Substitutions in a nanobody against a MoaD/ThiS family protein

The target is a MoaD/ThiS family protein from a Candidatus Bathyarchaeota archaeon.

Target sequence: MKALIEFLGYASMKAGREWLWVAIEKGETLYDVFLRRLTSTLDAKTAESLKAAFLRGELRIAVNGRVVDRFDVELNDGDRILVFPMVAGG

Starting nanobody, numbered sequentially along the chain: EVQLVESGGGLVQPGGSLTLSCAASGSISSSDPMAWYRQAPGKKRELVAGIFGRDIAVYADSVKGRFTISRDNAKNSVYLQMNSLRAEDTAVYYCAVGGVGSPNYDHWGQGTLVTVSS

Structure prediction before any mutation:
Amino acid sequence: MKALIEFLGYASMKAGREWLWVAIEKGETLYDVFLRRLTSTLDAKTAESLKAAFLRGELRIAVNGRVVDRFDVELNDGDRILVFPMVAGG
Amino acid sequence: EVQLVESGGGLVQPGGSLTLSCAASGSISSSDPMAWYRQAPGKKRELVAGIFGRDIAVYADSVKGRFTISRDNAKNSVYLQMNSLRAEDTAVYYCAVGGVGSPNYDHWGQGTLVTVSS
Repeated sequence: MKALIEFLGYASMKAGREWLWVAIEKGETLYDVFLRRLTSTLDAKTAESLKAAFLRGELRIAVNGRVVDRFDVELNDGDRILVFPMVAGG
Repeated sequence: EVQLVESGGGLVQPGGSLTLSCAASGSISSSDPMAWYRQAPGKKRELVAGIFGRDIAVYADSVKGRFTISRDNAKNSVYLQMNSLRAEDTAVYYCAVGGVGSPNYDHWGQGTLVTVSS
């Protein structure tokens, strides 16, 4: 199974790419794929930079067009994960 | 409703160590990040360290190698071990719990003062 991660704007600059496919297993969550395994998919500095940007409130995530507020969202085959900048004035 | 209580601050000499604790009450997920921020007088609040889950930590460059964040999910608590303290570490330290994308919450503790002075 696999999911597509897409990066927009500032998120693309932080990630050094516009998209990547990641392998997923049944029962895995956004935490498993994006937080635990992103380091092995991207270099460690890039992954750390992305995680820090989330903590600073600079980035948001949507799964299949729905913005999520927690990392414990279960993923399915073919899911689309969008990482995008936080909109000011929200 | 989440309430956060920081403790462990105090006066310490340069080169000294302190351990900060933050206990969260209420319902939080082990996947929600917890973080320490600090604010010195006249400066903006800045991220010091954050932790996702049990062991995925992020640090500000100014504290890397000196500070260690850890988390005890059974106690809904996060800790900051501060070693090799410097005068520029003097600040009020705040704990926060967040979801994806923003620690921009009304869920801050009252803060605990750390003063590093000889």

All structures and binding outcomes here are computed predictions, untested by experiment.

Q: Binder Pro33 in CDR1 rests on target Leu55, while Gly101 in CDR3 grazes target Phe54 and the stretch from Gly57 to Arg60. What does P33F + G101T do?

A: Predicted affinity decreases, and the starting design remains the running best. The variant cannot be placed reliably on the target, and neither substitution can be blamed individually.

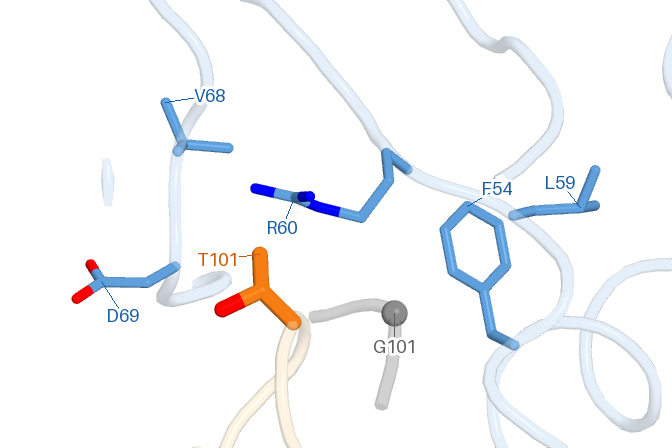
G101T near target Phe54, Leu59 and Arg60, with the old side chain gray, the new one orange and target residues blue. Only one of the repeated predictions is pictured each time, with dashes for its possible hydrogen bonds; the description keeps to bonds found in a majority of the models.

Q: Binder Phe52 in CDR2 lies against target Leu35, Lys51, Leu55 and Phe71, and binder Gly101 skims the surface near target Arg60. How does F52I + G101R fare?

A: Predicted binding is reduced, with no dependable pose. Losing the aromatic ring or crowding the glycine site could each be responsible.

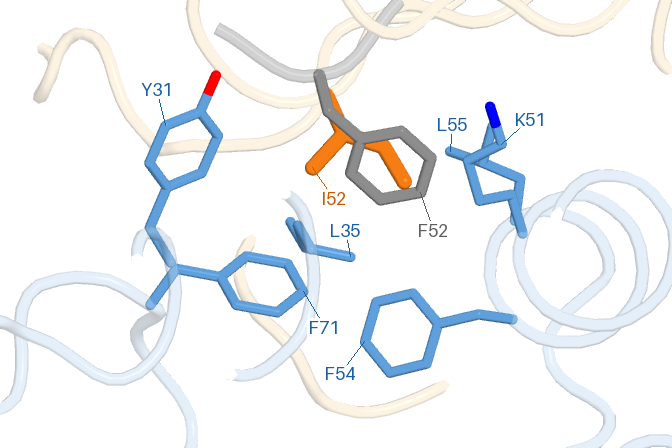
F52I among target Leu35, Lys51, Leu55 and Phe71.

Q: Binder Val58 in CDR2 touches Lys51 and Ala52 on a target helix. What follows from V58H?

A: Predicted affinity rises, making this the running best. His58 hydrogen-bonds to target Glu48 and packs against it, Ala52 and Leu55. Binder Ser29 and Ser31 gain contact with target Asp72, and the binder's Ala57 backbone bonds to target Lys51. A larger, polar ring probably suits this partly charged patch, outweighing losses such as the salt bridge from binder Lys64 to target Glu48.

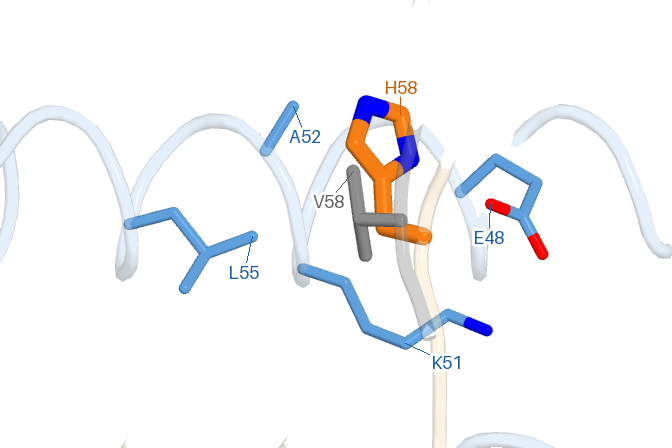
V58H beside target Glu48, Lys51, Ala52 and Leu55.

Q: Binder Phe52 now sits among target Tyr31, Leu35, Lys51, Phe54, Leu55 and Phe71. What is the effect of F52V?

A: Predicted affinity falls sharply, and no reliable complex emerges. Valine is hydrophobic but probably too small to fill this site.

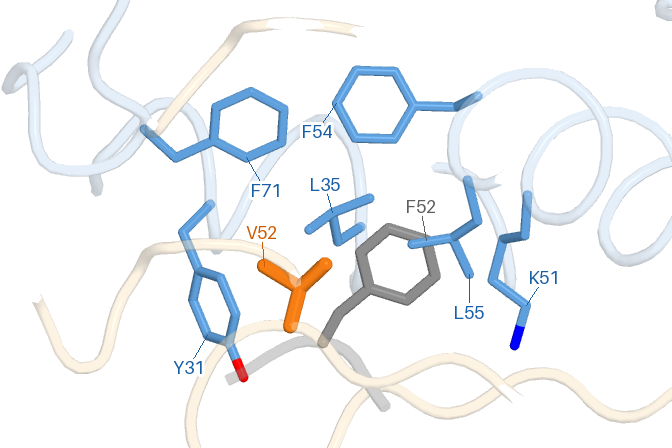
F52V among target Tyr31, Leu35, Phe54 and Phe71.

Q: Binder Asp32 in CDR1 forms a salt bridge with target Arg70. Binder Val100 in CDR3 contacts target Arg60, Ile61, Asp69, Arg70 and Phe71, bonding backbone to backbone with Asp69. What happens with D32Q + V100E?

A: The pair is predicted to be very damaging, and its placement is uncertain. It removes a charge partner for target Arg70 and may put an acid beside target Asp69; either could matter.

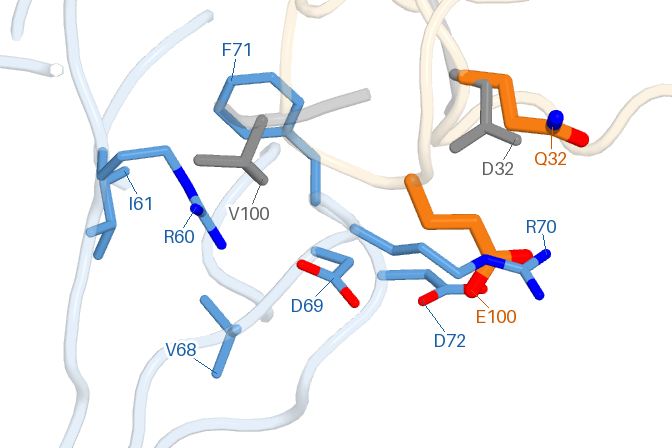
D32Q + V100E laid onto the earlier design's pose, near target Ile61, Asp69 and Arg70.

Q: Binder Gly50 in CDR2 just brushes target Leu55. How does G50H compare with the running best?

A: Predicted affinity is much lower. There is no trustworthy pose to inspect, but a ring may simply not fit where glycine sits.

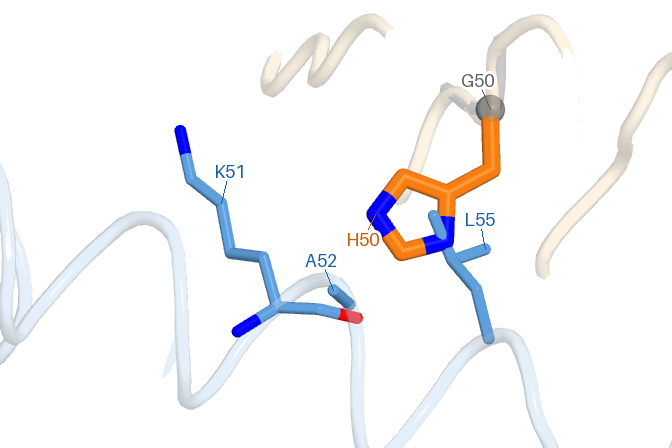
G50H laid onto the earlier design's pose, near target Lys51, Ala52 and Leu55.

Q: F52Q replaces the binder ring that lies against target Leu35, Phe54, Phe71 and their neighbours. What is the result?

A: Predicted binding is greatly reduced, leaving the pose unresolved. A polar amide is probably a poor match for this largely hydrophobic site.

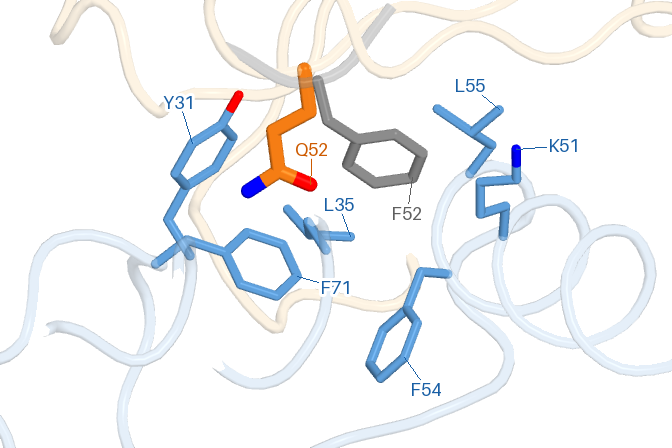
F52Q laid onto the earlier design's pose, among target Leu35, Phe54 and Phe71.

Q: Binder Asp32 pairs with target Arg70, and binder Phe52 occupies the site around target Phe54. What does D32W + F52D do?

A: Predicted affinity decreases steeply, without a credible pose. Burying a charge at position 52 is a likely cost, though this trial cannot separate it from replacing Asp32.

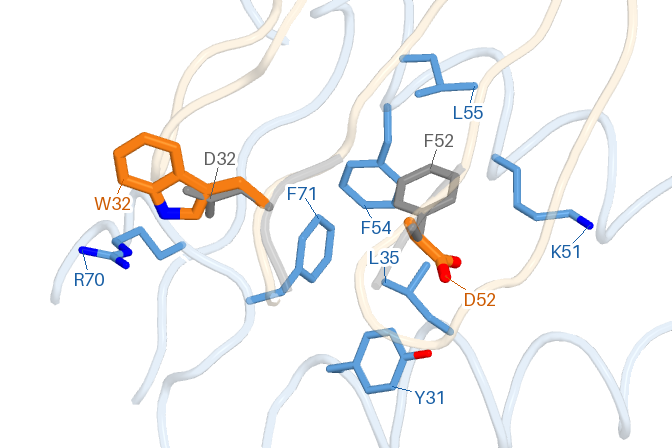
D32W + F52D laid onto the earlier design's pose, near target Leu35, Phe54, Arg70 and Phe71.

Q: Binder Ile56 in CDR2 leans on target Tyr31, Leu35 and Arg36, while binder Val100 meets target Arg60, Ile61 and the loop from Asp69 to Phe71. How does I56V + V100L fare?

A: Predicted affinity increases, and both substitutions join the running best. Val56 keeps those neighbours and adds a hydrogen bond from its backbone to target Tyr31. Leu100 additionally reaches target Phe54 and Val68, and its backbone bonds to Arg60 in place of Asp69. Leucine may fill the hydrophobic site more fully, but the credit cannot be divided.

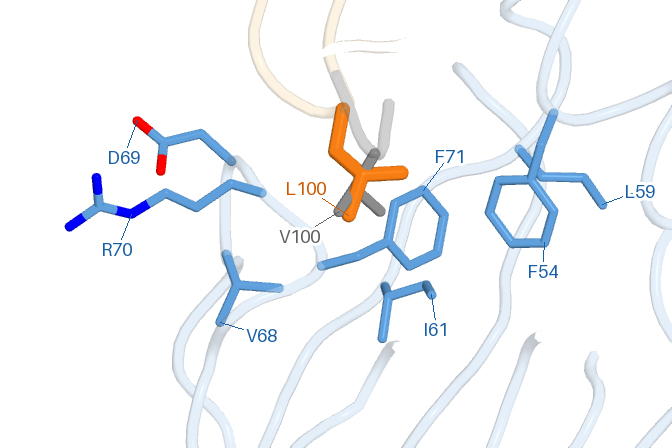
V100L among target Phe54, Ile61, Val68 and Phe71.

Q: Binder Pro33 now makes only glancing contact with target Leu55. What follows from P33L?

A: Predicted binding is improved, so Leu33 is carried forward. It only grazes target Phe54 and Leu55, but binder Asp32 now packs against target Arg70 and bonds to the Phe71 backbone, and binder Phe52 gains contact with target Tyr31. The benefit may be indirect, with CDR1 settling differently once freed from proline.

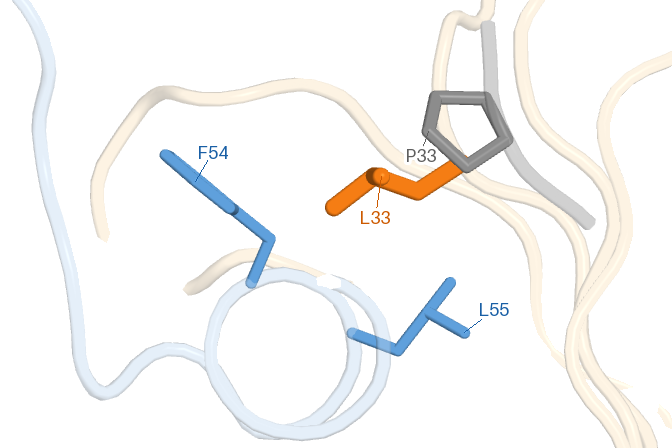
P33L beside target Phe54 and Leu55.

Q: Binder Gly98 in CDR3 has no lasting contact with the target. What happens with G98R?

A: Predicted affinity is lower. Arg98 hydrogen-bonds to the backbone of target Leu55, yet the contacts just gained by binder Asp32 and Phe52 disappear. The bulky side chain may shift the binder at a cost that its new bond does not repay.

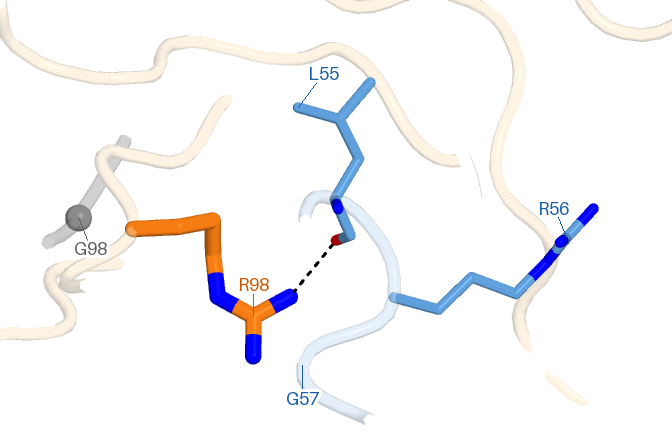
G98R near target Leu55, Arg56 and Gly57.

Q: Binder Met34 in CDR1 lightly touches target Leu55, and binder Val56 nestles against target Tyr31, Leu35, Arg36 and Lys51. What is the effect of M34Y + V56G?

A: Predicted affinity falls a long way. Tyr34 still only skims target Leu55, Gly56 keeps just a trace of contact with Lys51, and binder Arg54 loses its salt bridges to target Asp32 and Asp72. Lost CDR2 packing is a plausible cause, although Tyr34 may contribute.

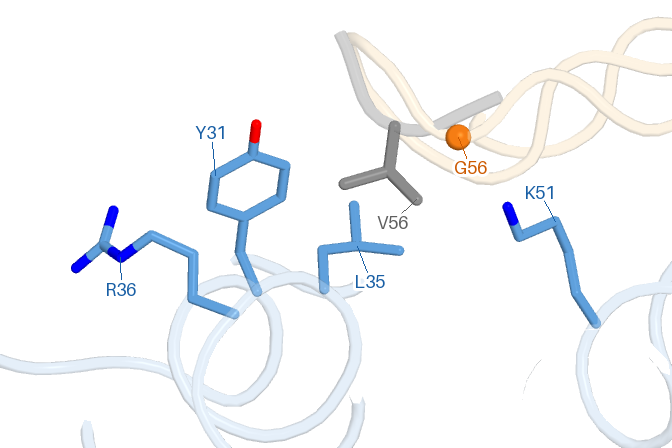
V56G beside target Tyr31, Leu35, Arg36 and Lys51.

Q: Binder Ser102 in CDR3 has no consistent partner on the target. How does S102G fare?

A: It is predicted to be highly damaging. Gly102 brushes the target from Phe54 to Gly57, while binder Phe52 and Arg54 lose contact with target Tyr31. The local contacts do not explain so large an effect; a change in loop shape might.

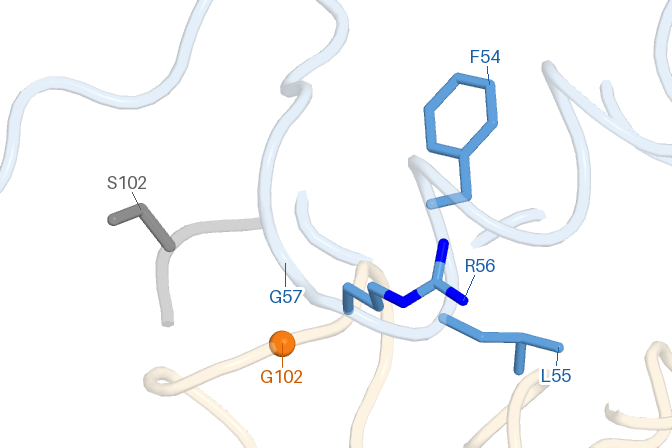
S102G near target Phe54, Leu55, Arg56 and Gly57, with the old binder laid onto the new pose.

Q: Binder Tyr105 in CDR3 hydrogen-bonds to the backbone of target Leu55. What does Y105F do?

A: Predicted affinity is far lower. Phe105 cannot make that bond and scarcely reaches target Leu55. Other contacts go too, including binder Leu47 with target Arg56, suggesting that the hydroxyl helps position the wider interface.

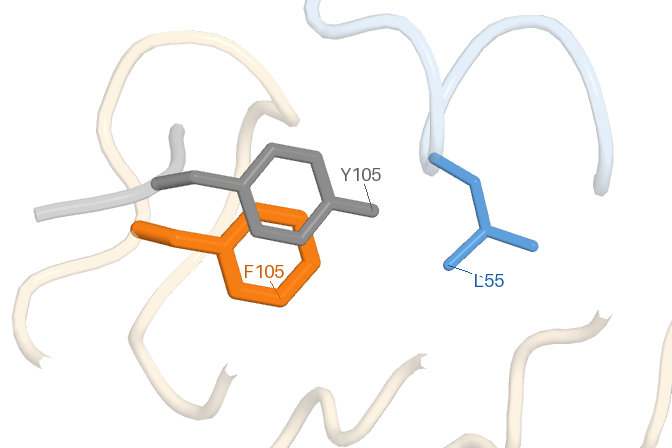
Y105F beside target Leu55.

Q: Binder Leu100 is surrounded by target Phe54, Ile61, Asp69, Arg70 and Phe71, whereas binder Ser102 has no stable contact. What follows from L100R + S102I?

A: Predicted binding is reduced. Arg100 forms a salt bridge with target Asp69 but gives up the other packing, and Ile102 meets target Phe71. The charge pair probably fails to replace the hydrophobic contacts, though neither substitution is tested alone.

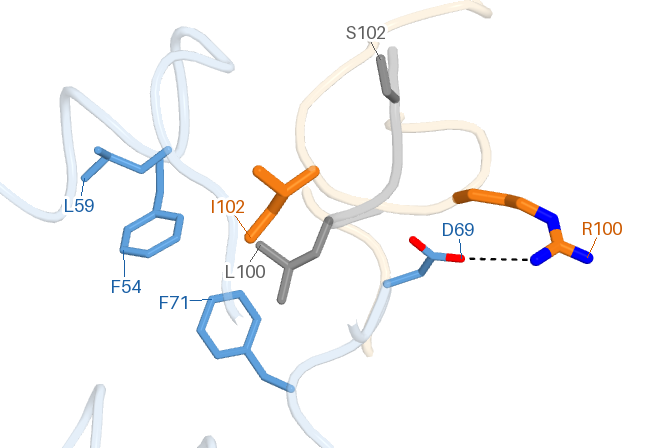
L100R + S102I near target Phe54, Asp69 and Phe71, with the old binder laid onto the new pose.

Q: L100D replaces the same binder leucine, which lies between target Phe54, Ile61 and the Asp69 to Phe71 loop. What is the result?

A: Predicted affinity decreases greatly. Asp100 touches only target Asp69, and binder Asp32 and Phe52 lose contacts as well. A short acid likely both underfills the site and repels Asp69.

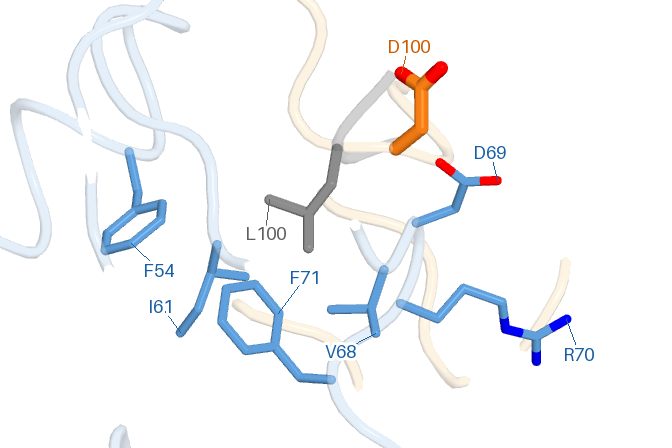
L100D among target Phe54, Ile61, Asp69 and Phe71.

Q: In CDR2, the backbone of binder Ala57 bonds to target Lys51. Binder His58 bonds to target Glu48 and rests against Lys51, Ala52 and Leu55. How does A57H + H58L fare?

A: Predicted affinity falls sharply, and no convincing pose is found. Leucine cannot supply histidine's side-chain hydrogen bonds, and added bulk at position 57 may also interfere.

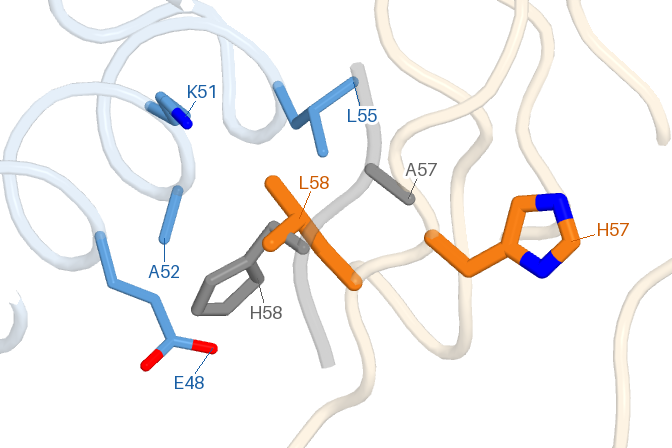
A57H + H58L beside target Glu48, Lys51, Ala52 and Leu55.

The best design overall carries P33L + I56V + V58H + V100L. Its predicted affinity is far higher than that of the starting design, and its interface is modelled with moderate confidence.

Final sequence: EVQLVESGGGLVQPGGSLTLSCAASGSISSSDLMAWYRQAPGKKRELVAGIFGRDVAHYADSVKGRFTISRDNAKNSVYLQMNSLRAEDTAVYYCAVGGLGSPNYDHWGQGTLVTVSS

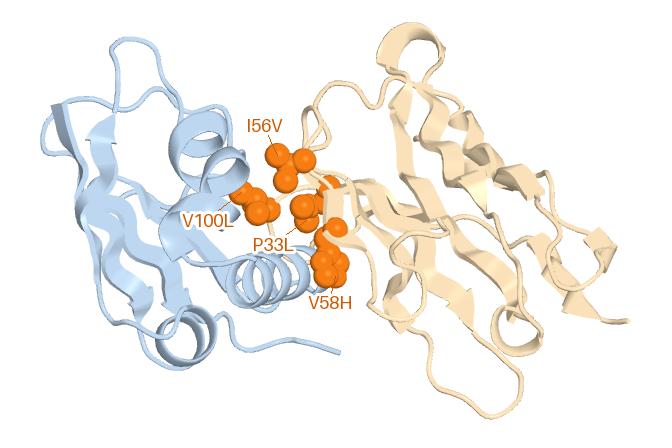
The whole final complex, with the target pale blue, the binder pale orange and side chains that differ from the start as orange spheres.

The predictions favor a binder that covers the target's hydrophobic surface around Leu35, Phe54, Leu55, Ile61 and Phe71 with an aromatic ring at binder position 52 and an aliphatic side chain, such as leucine, at 100. Leucine is preferred to proline at 33, and valine appears to suit 56, though it is tested only in paired substitutions.

Around this core they favor polar partners: binder His58 for target Glu48, the binder's Tyr105 hydroxyl for the target's Leu55 backbone, and probably binder Asp32 beside target Arg70. Binder Arg54 and Asp55 also form modelled salt bridges, but no trial varies them.

The predictions argue against small or polar residues at binder position 52, charge at 100, bulky replacements for Gly50 or Gly98, and glycine at 102. They also disfavor gaining a hydrogen bond or salt bridge at the expense of established packing.